# Substitutions in a minibinder against a DksA C4-type domain-containing protein

The target is a DksA C4-type domain-containing protein from Bacillales.

Target sequence: MNAMQEELFLELRQTQKEIENSLKNKQKPDWLTSILKEELADIDAALLKMKSGNFGLCEISGEFLPDDLLKIIPTLKSIKDSDDLEIYYKKPLH

Starting binder sequence: SGKWQNKVNALAKLLENPAIAKSIDMLKSILRTLFRIANRFEPEVDALEKQGKSPENPEVRSASEFAQAALDAIKTAQALLKEQEAKQ

The two are predicted to dock like this:
């Protein structure tokens, strides 16, 4: 793992613990509980990808997602839902 | 710490990108991250208030302003998501 991934790994591990503790210790509206459980599942997937060497690969295209996006949203799985977004980050004339 | 403020600011800046603002998946990802950050700091603000610290106390004010920045970004992302989902 490179230095960026090591920092994100520690952040995700800490976030995982914080979410688990929050879910145990405080009653929340159902909509927030659902969001936190979805985030927890995405964190688990991102951590597994880091361990297997697959972190940062778009689940649809198989190409690397932009590092700038991954630093902000390390659980990001794809950018398929916007062709404009994918084209913007993959412009051949940079 | 400033780490989380930087992340909220970066997420808010992503919402200014027209390509991101059109992406339902990106808006949902941004919203989940913002809700997680807002949820993380709610207990901290509650704890400072229970200790009887004034809203004008720097720790309370800093935590409150940060939570408000996250809530403002959430409102923006929700409005954008609603707009894009109406086009489906």
């Amino acid at each position: 793992m490179n230095a960026m991934q090591e920092e994100l790994f520690l952040e995700l591990r800490q976030t995982q613990k914080e979410i688990e503790n929050s879910l145990k210790n405080k009653q929340k509206p159902d909509w927030l509980t659902s969001i936190l459980k979805e985030e927890l599942a995405d964190i688990d997937a991102a951590l597994l990808k880091m361990k297997s060497g697959n972190f940062g690969l778009c689940e649809i295209s198989g190409e690397f997602l932009p590092d700038d996006l991954l630093k902000i949203i390390p659980t990001l799985k794809s950018i398929k839902d916007s062709d404009d977004l994918e084209i913007y980050y993959k412009k051949p004339l940079h | 710490s400033g780490k989380w403020q930087n992340k909220v600011n970066a997420l808010a800046k992503l919402l200014e990108n027209p390509a991101i603002a059109k992406s339902i998946d990106m808006l949902k990802s941004i919203l989940r991250t913002l809700f997680r950050i807002a949820n993380r700091f709610e207990p901290e603000v509650d704890a400072l208030e229970k200790q009887g610290k004034s809203p004008e106390n720097p720790e309370v004010r800093s935590a409150s302003e940060f939570a408000q920045a996250a809530l403002d970004a959430i409102k923006t992302a929700q409005a954008l998501l609603k707009e894009q989902e109406a086009k489906q």

All structures and effects on binding described here are predicted by a model, not measured in a laboratory.

## Binder helices 2 and 3

Problem: What does Ala21Ser, in binder helix 2, do?

Solution: Predicted affinity is about the same, so the starting design remains the reference. Neither side chain steadily touches the target, and a salt bridge from binder Lys22 to target Asp84 disappears at no evident cost.

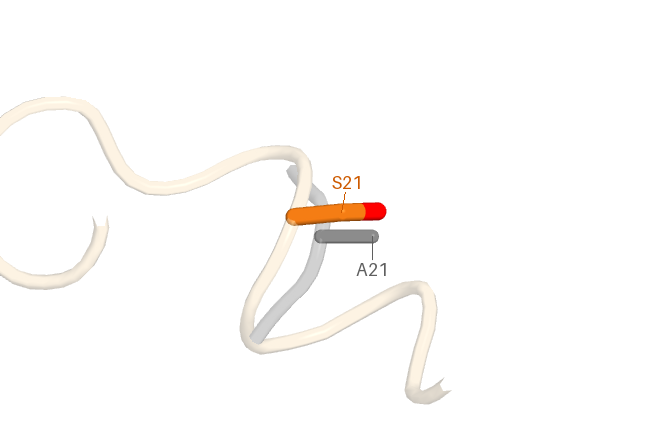
Ala21Ser has no target residue near enough to draw; close-ups show the old side chain gray, the new one orange and target residues blue. Here and below, any dashes link polar atoms that lie close in one sampled model; the discussion ignores those that don't recur across predictions.

Problem: How does Asn39Arg fare in helix 3?

Solution: Computed binding goes down, and Asn39 stays. The asparagine hydrogen-bonds to target Ser22, whereas the model cannot place the arginine variant reliably. A long, charged side chain may not fit this small polar site.

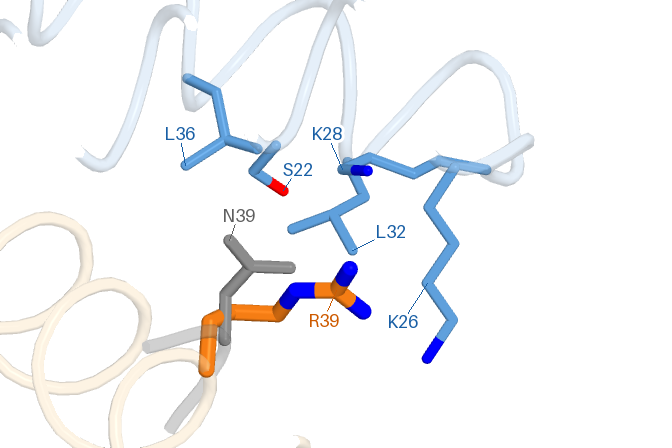
Asn39Arg with target Ser22, Lys26, Lys28, Leu32 and Leu36.

Problem: Does Ile24Leu, at the start of helix 3, matter?

Solution: Computed binding holds level, and the reference stands. Isoleucine makes a backbone hydrogen bond with target Asp81, which leucine only grazes, so that bond seems dispensable.

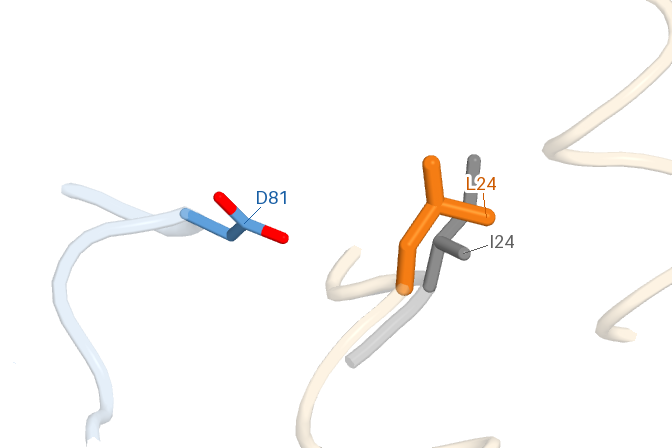
Ile24Leu beside target Asp81.

Problem: What follows from Phe35Met in helix 3?

Solution: The variant is about as likely to bind, by the model, and is not kept. Methionine, also hydrophobic, rests against target Trp31 and Ile35 as phenylalanine does. Binder Glu42 loses its salt bridge to target Lys26.

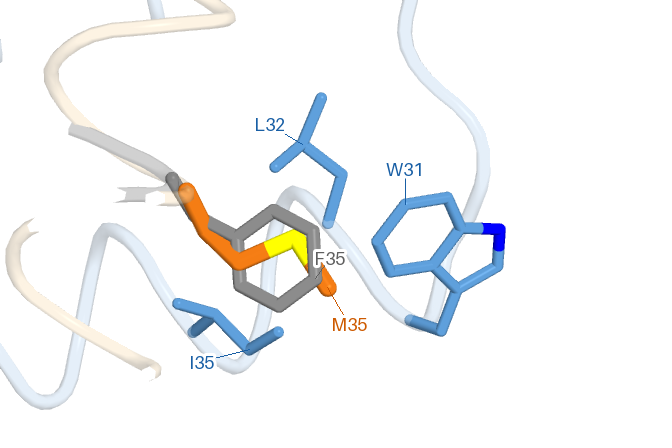
Phe35Met with target Trp31, Leu32 and Ile35.

Problem: What happens when Glu42Gln removes a charge from helix 3?

Solution: Predicted affinity barely moves, leaving the reference unchanged. Neutral glutamine gives up the salt bridge with target Lys26 and finds no lasting partner, suggesting that this pairing contributes little.

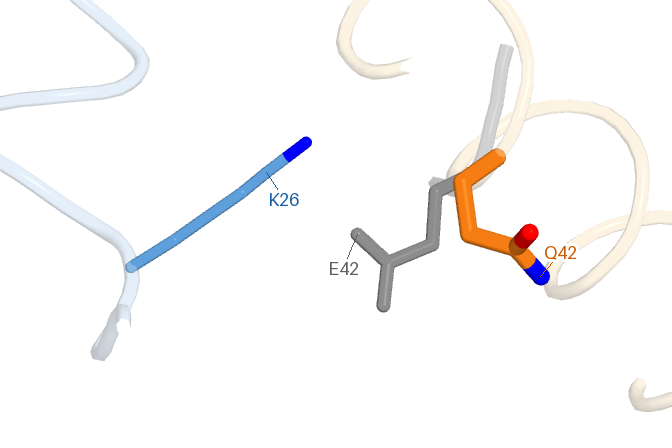
Glu42Gln near target Lys26.

## The hydrophobic patches

Problem: How does the design respond to Leu14Glu in helix 1?

Solution: It is less likely to bind, by the model, so Leu14 is retained. Leucine nestles against target Leu69 and Ile72, while the glutamate variant has no dependable modelled arrangement. Burying a charge among these nonpolar residues is probably costly.

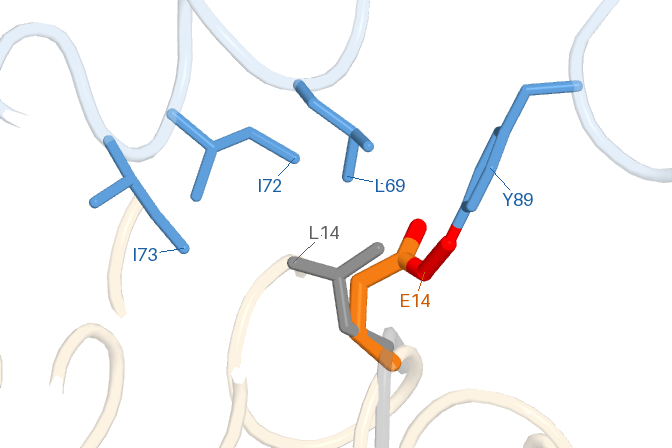
Leu14Glu with target Leu69, Ile72, Ile73 and Tyr89.

Problem: What does the smaller side chain of Phe35Val do in helix 3?

Solution: Computed binding is little changed, and phenylalanine stays. Valine keeps target Ile35 and trades Trp31 for Leu36, while several contacts shift elsewhere. As with methionine, a nonpolar side chain seems sufficient without an aromatic ring.

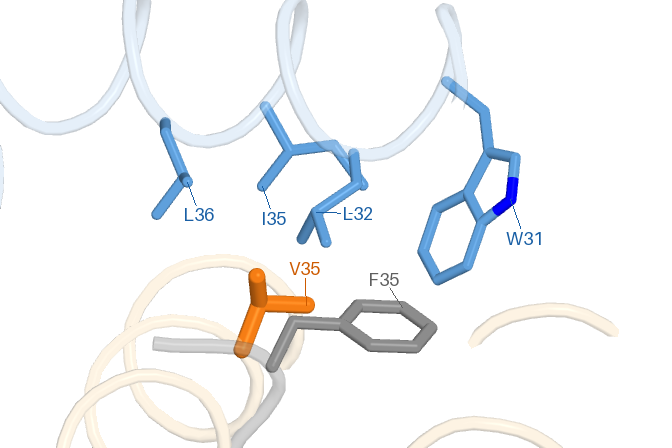
Phe35Val with target Trp31, Leu32, Ile35 and Leu36.

## Charged side chains on helices 2 and 3

Problem: What comes of Arg32Lys, a substitution that preserves charge in helix 3?

Solution: Predicted affinity is higher, and this variant becomes the reference. Both residues touch target Ile35 and pair with Asp42, but lysine exchanges the Glu38 salt bridge for packing against Glu39. Binder Thr33 gains a backbone hydrogen bond with target Glu39, while binder Glu42 loses its bridge. The slimmer lysine may let the helix settle better on this acidic patch.

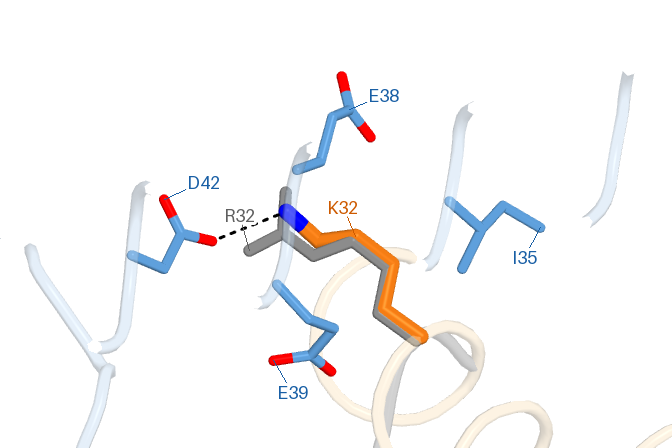
Arg32Lys with target Ile35, Glu38, Glu39 and Asp42.

Problem: With Lys32 in place, what does Lys22Asn do in helix 2?

Solution: Computed binding stays roughly level, and the reference holds. The salt bridge to target Asp84 goes, as do contacts from binder Ala19 and Ser23. Gains elsewhere, including the restored bridge from binder Glu42 to target Lys26, may compensate.

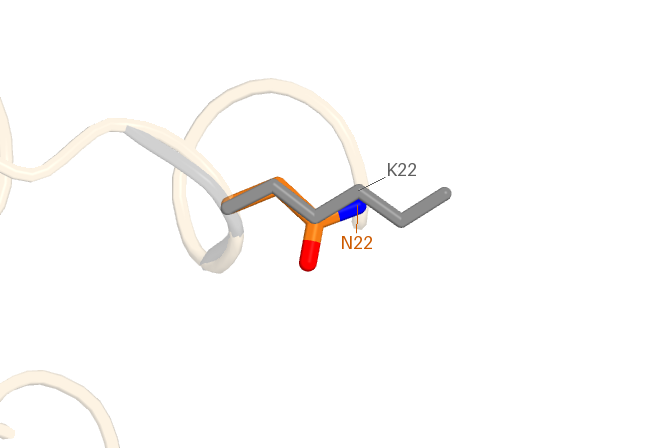
Lys22Asn, with the old binder overlaid on the new pose and no target residue close enough to draw.

Problem: How does the charge reversal Asp25Lys, early in helix 3, turn out?

Solution: Predicted affinity is similar, so it is not carried forward. Lysine keeps the packing and backbone hydrogen bond with target Asp81 and ends the close approach of two negative charges. That repulsion apparently costs little.

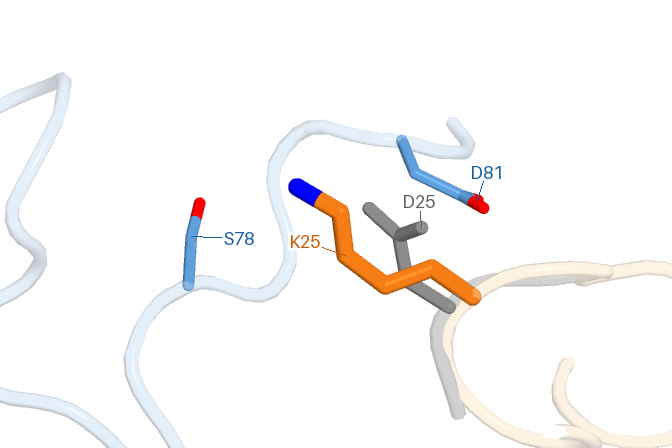
Asp25Lys with target Ser78 and Asp81.

Problem: What is the effect of Arg36Ala in helix 3?

Solution: Computed binding goes up, and Ala36 joins Lys32 in the reference. Arginine lies against target Thr15, Ile19 and Leu36, whereas alanine touches Glu39. Binder Trp4, Lys7 and Phe35 gain contacts with target Glu11, Lys71 and Leu32, respectively, while binder Ile24, Ser29 and Lys32 lose some. Removing bulk plausibly lets the binder seat more comfortably.

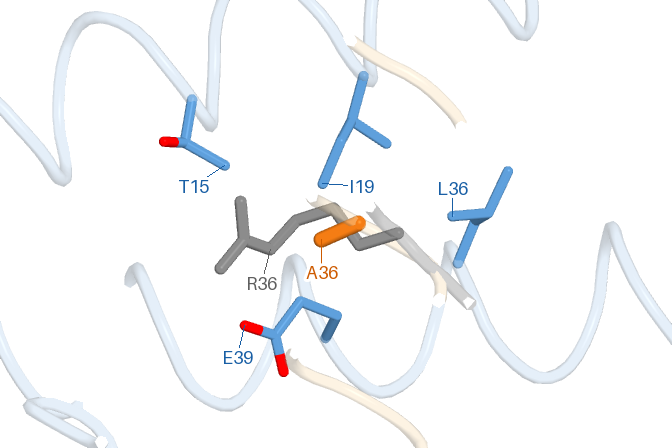
Arg36Ala with target Thr15, Ile19, Leu36 and Glu39.

Problem: Does the nonpolar substitution Asp25Leu in helix 3 make a difference?

Solution: By the model, the variant is about equally likely to bind, and Asp25 remains. Leucine preserves the contacts with target Asp81 and adds packing on Ser78. Aspartate, lysine and leucine all allow the backbone hydrogen bond, which may explain this position's tolerance.

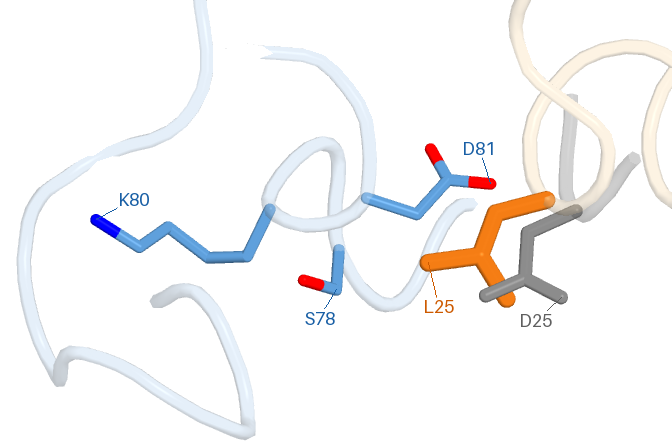
Asp25Leu with target Ser78, Lys80 and Asp81.

## Further along helix 3, and the start of helix 1

Problem: What does Pro43Asn do within helix 3?

Solution: Predicted affinity is much higher, making this the new reference. Proline has no steady target contact, while asparagine hydrogen-bonds to target Ser22. Binder Ile24 regains its backbone bond with target Asp81, though binder Lys32, Arg40 and Glu42 lose contacts. Proline cannot donate a helical hydrogen bond, so a more regular helix may contribute alongside the new contact.

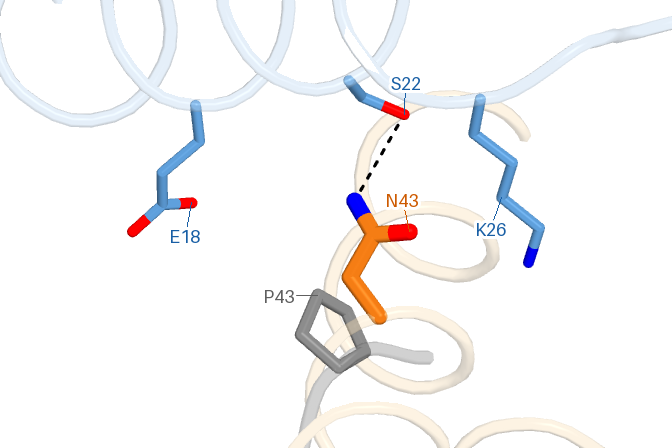
Pro43Asn with target Glu18, Ser22 and Lys26.

Problem: How does Ala38Leu, in the same helix, compare?

Solution: Computed binding is essentially unchanged, and alanine stays. Neither residue holds a contact with the target. The bond from binder Asn43 to target Ser22 vanishes without apparent penalty, suggesting that it does not by itself explain the previous trial's gain.

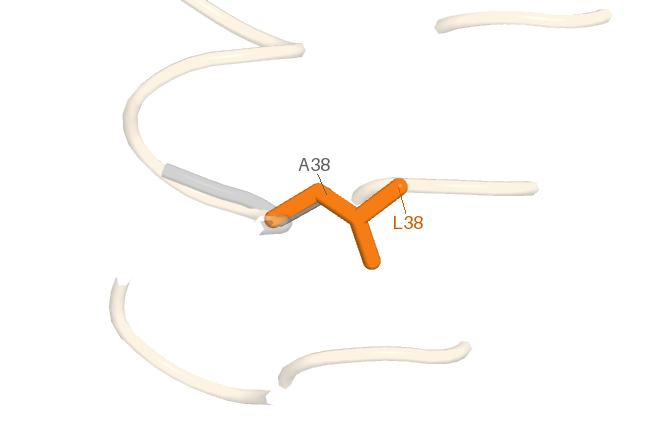
Ala38Leu, with no target residue within drawing distance.

Problem: What results from Lys3Leu, early in helix 1?

Solution: Predicted affinity remains comparable, and the reference is kept. Lysine only brushes target Glu11, while leucine packs against it. A nonpolar contact with a charged residue probably offers little.

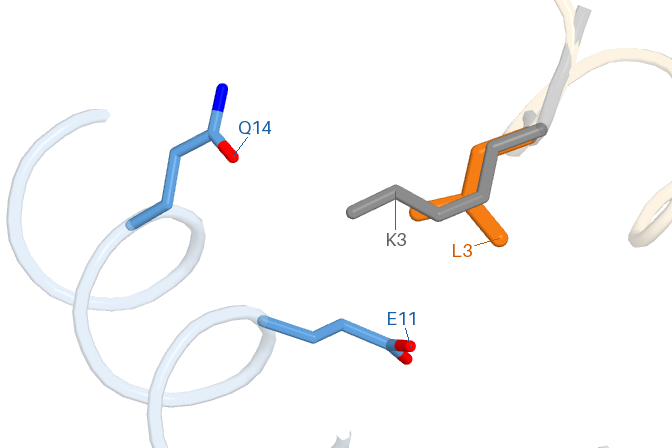
Lys3Leu with target Glu11 and Gln14.

Problem: What happens when Asp46Glu lengthens a side chain in helix 3?

Solution: Computed binding is about the same, so Asp46 stays. Both acids form a salt bridge with target Lys26, whose flexibility likely accommodates either length.

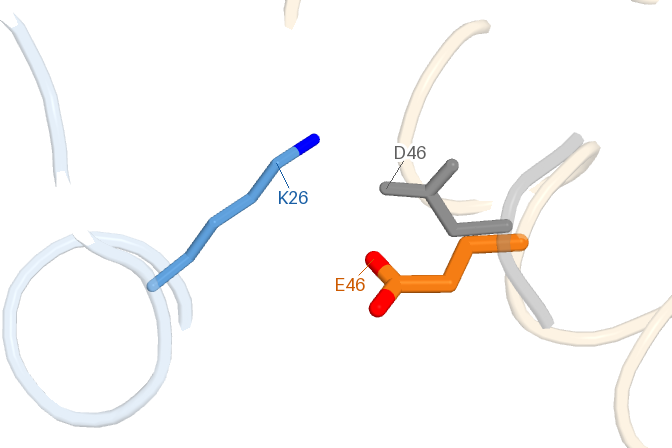
Asp46Glu beside target Lys26.

## The whole interface

The best design overall carries Arg32Lys, Arg36Ala and Pro43Asn. Its predicted affinity is much higher than that of the starting design, and its interface is modelled with confidence.

Final binder sequence: SGKWQNKVNALAKLLENPAIAKSIDMLKSILKTLFAIANRFENEVDALEKQGKSPENPEVRSASEFAQAALDAIKTAQALLKEQEAKQ

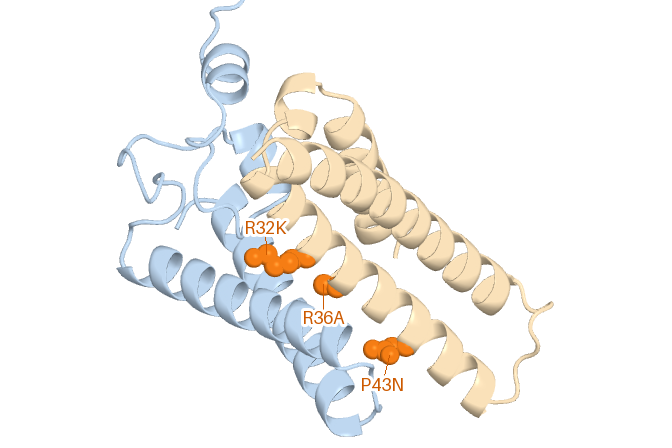
The final complex, with the target pale blue, the binder pale orange and side chains that differ from the start as orange spheres.

The predictions favor nonpolar side chains over the target's hydrophobic patches. Binder Ala10, Leu11 and Leu14 cover target Leu69, Ile72 and Ile73, while binder Ala19, Ile20 and Met26 gather around target Leu85. Binder position 35 meets the patch around target Ile35, where phenylalanine, methionine and valine serve about equally.

Along binder helix 3, the model prefers lysine to arginine at 32, facing target Asp42, and a small alanine to arginine at 36. It favors asparagine at 39 and 43, both near target Ser22. Binder Lys7, Arg40 and Asp46 form salt bridges with target Glu11, Glu18 and Lys26, respectively, though no trial removes these charges. The charges at binder positions 22, 25 and 42 appear to matter little.

What the predictions disfavor in the binder is a negative charge at 14, a bulky arginine at 36 or 39, and a proline within the helix at 43.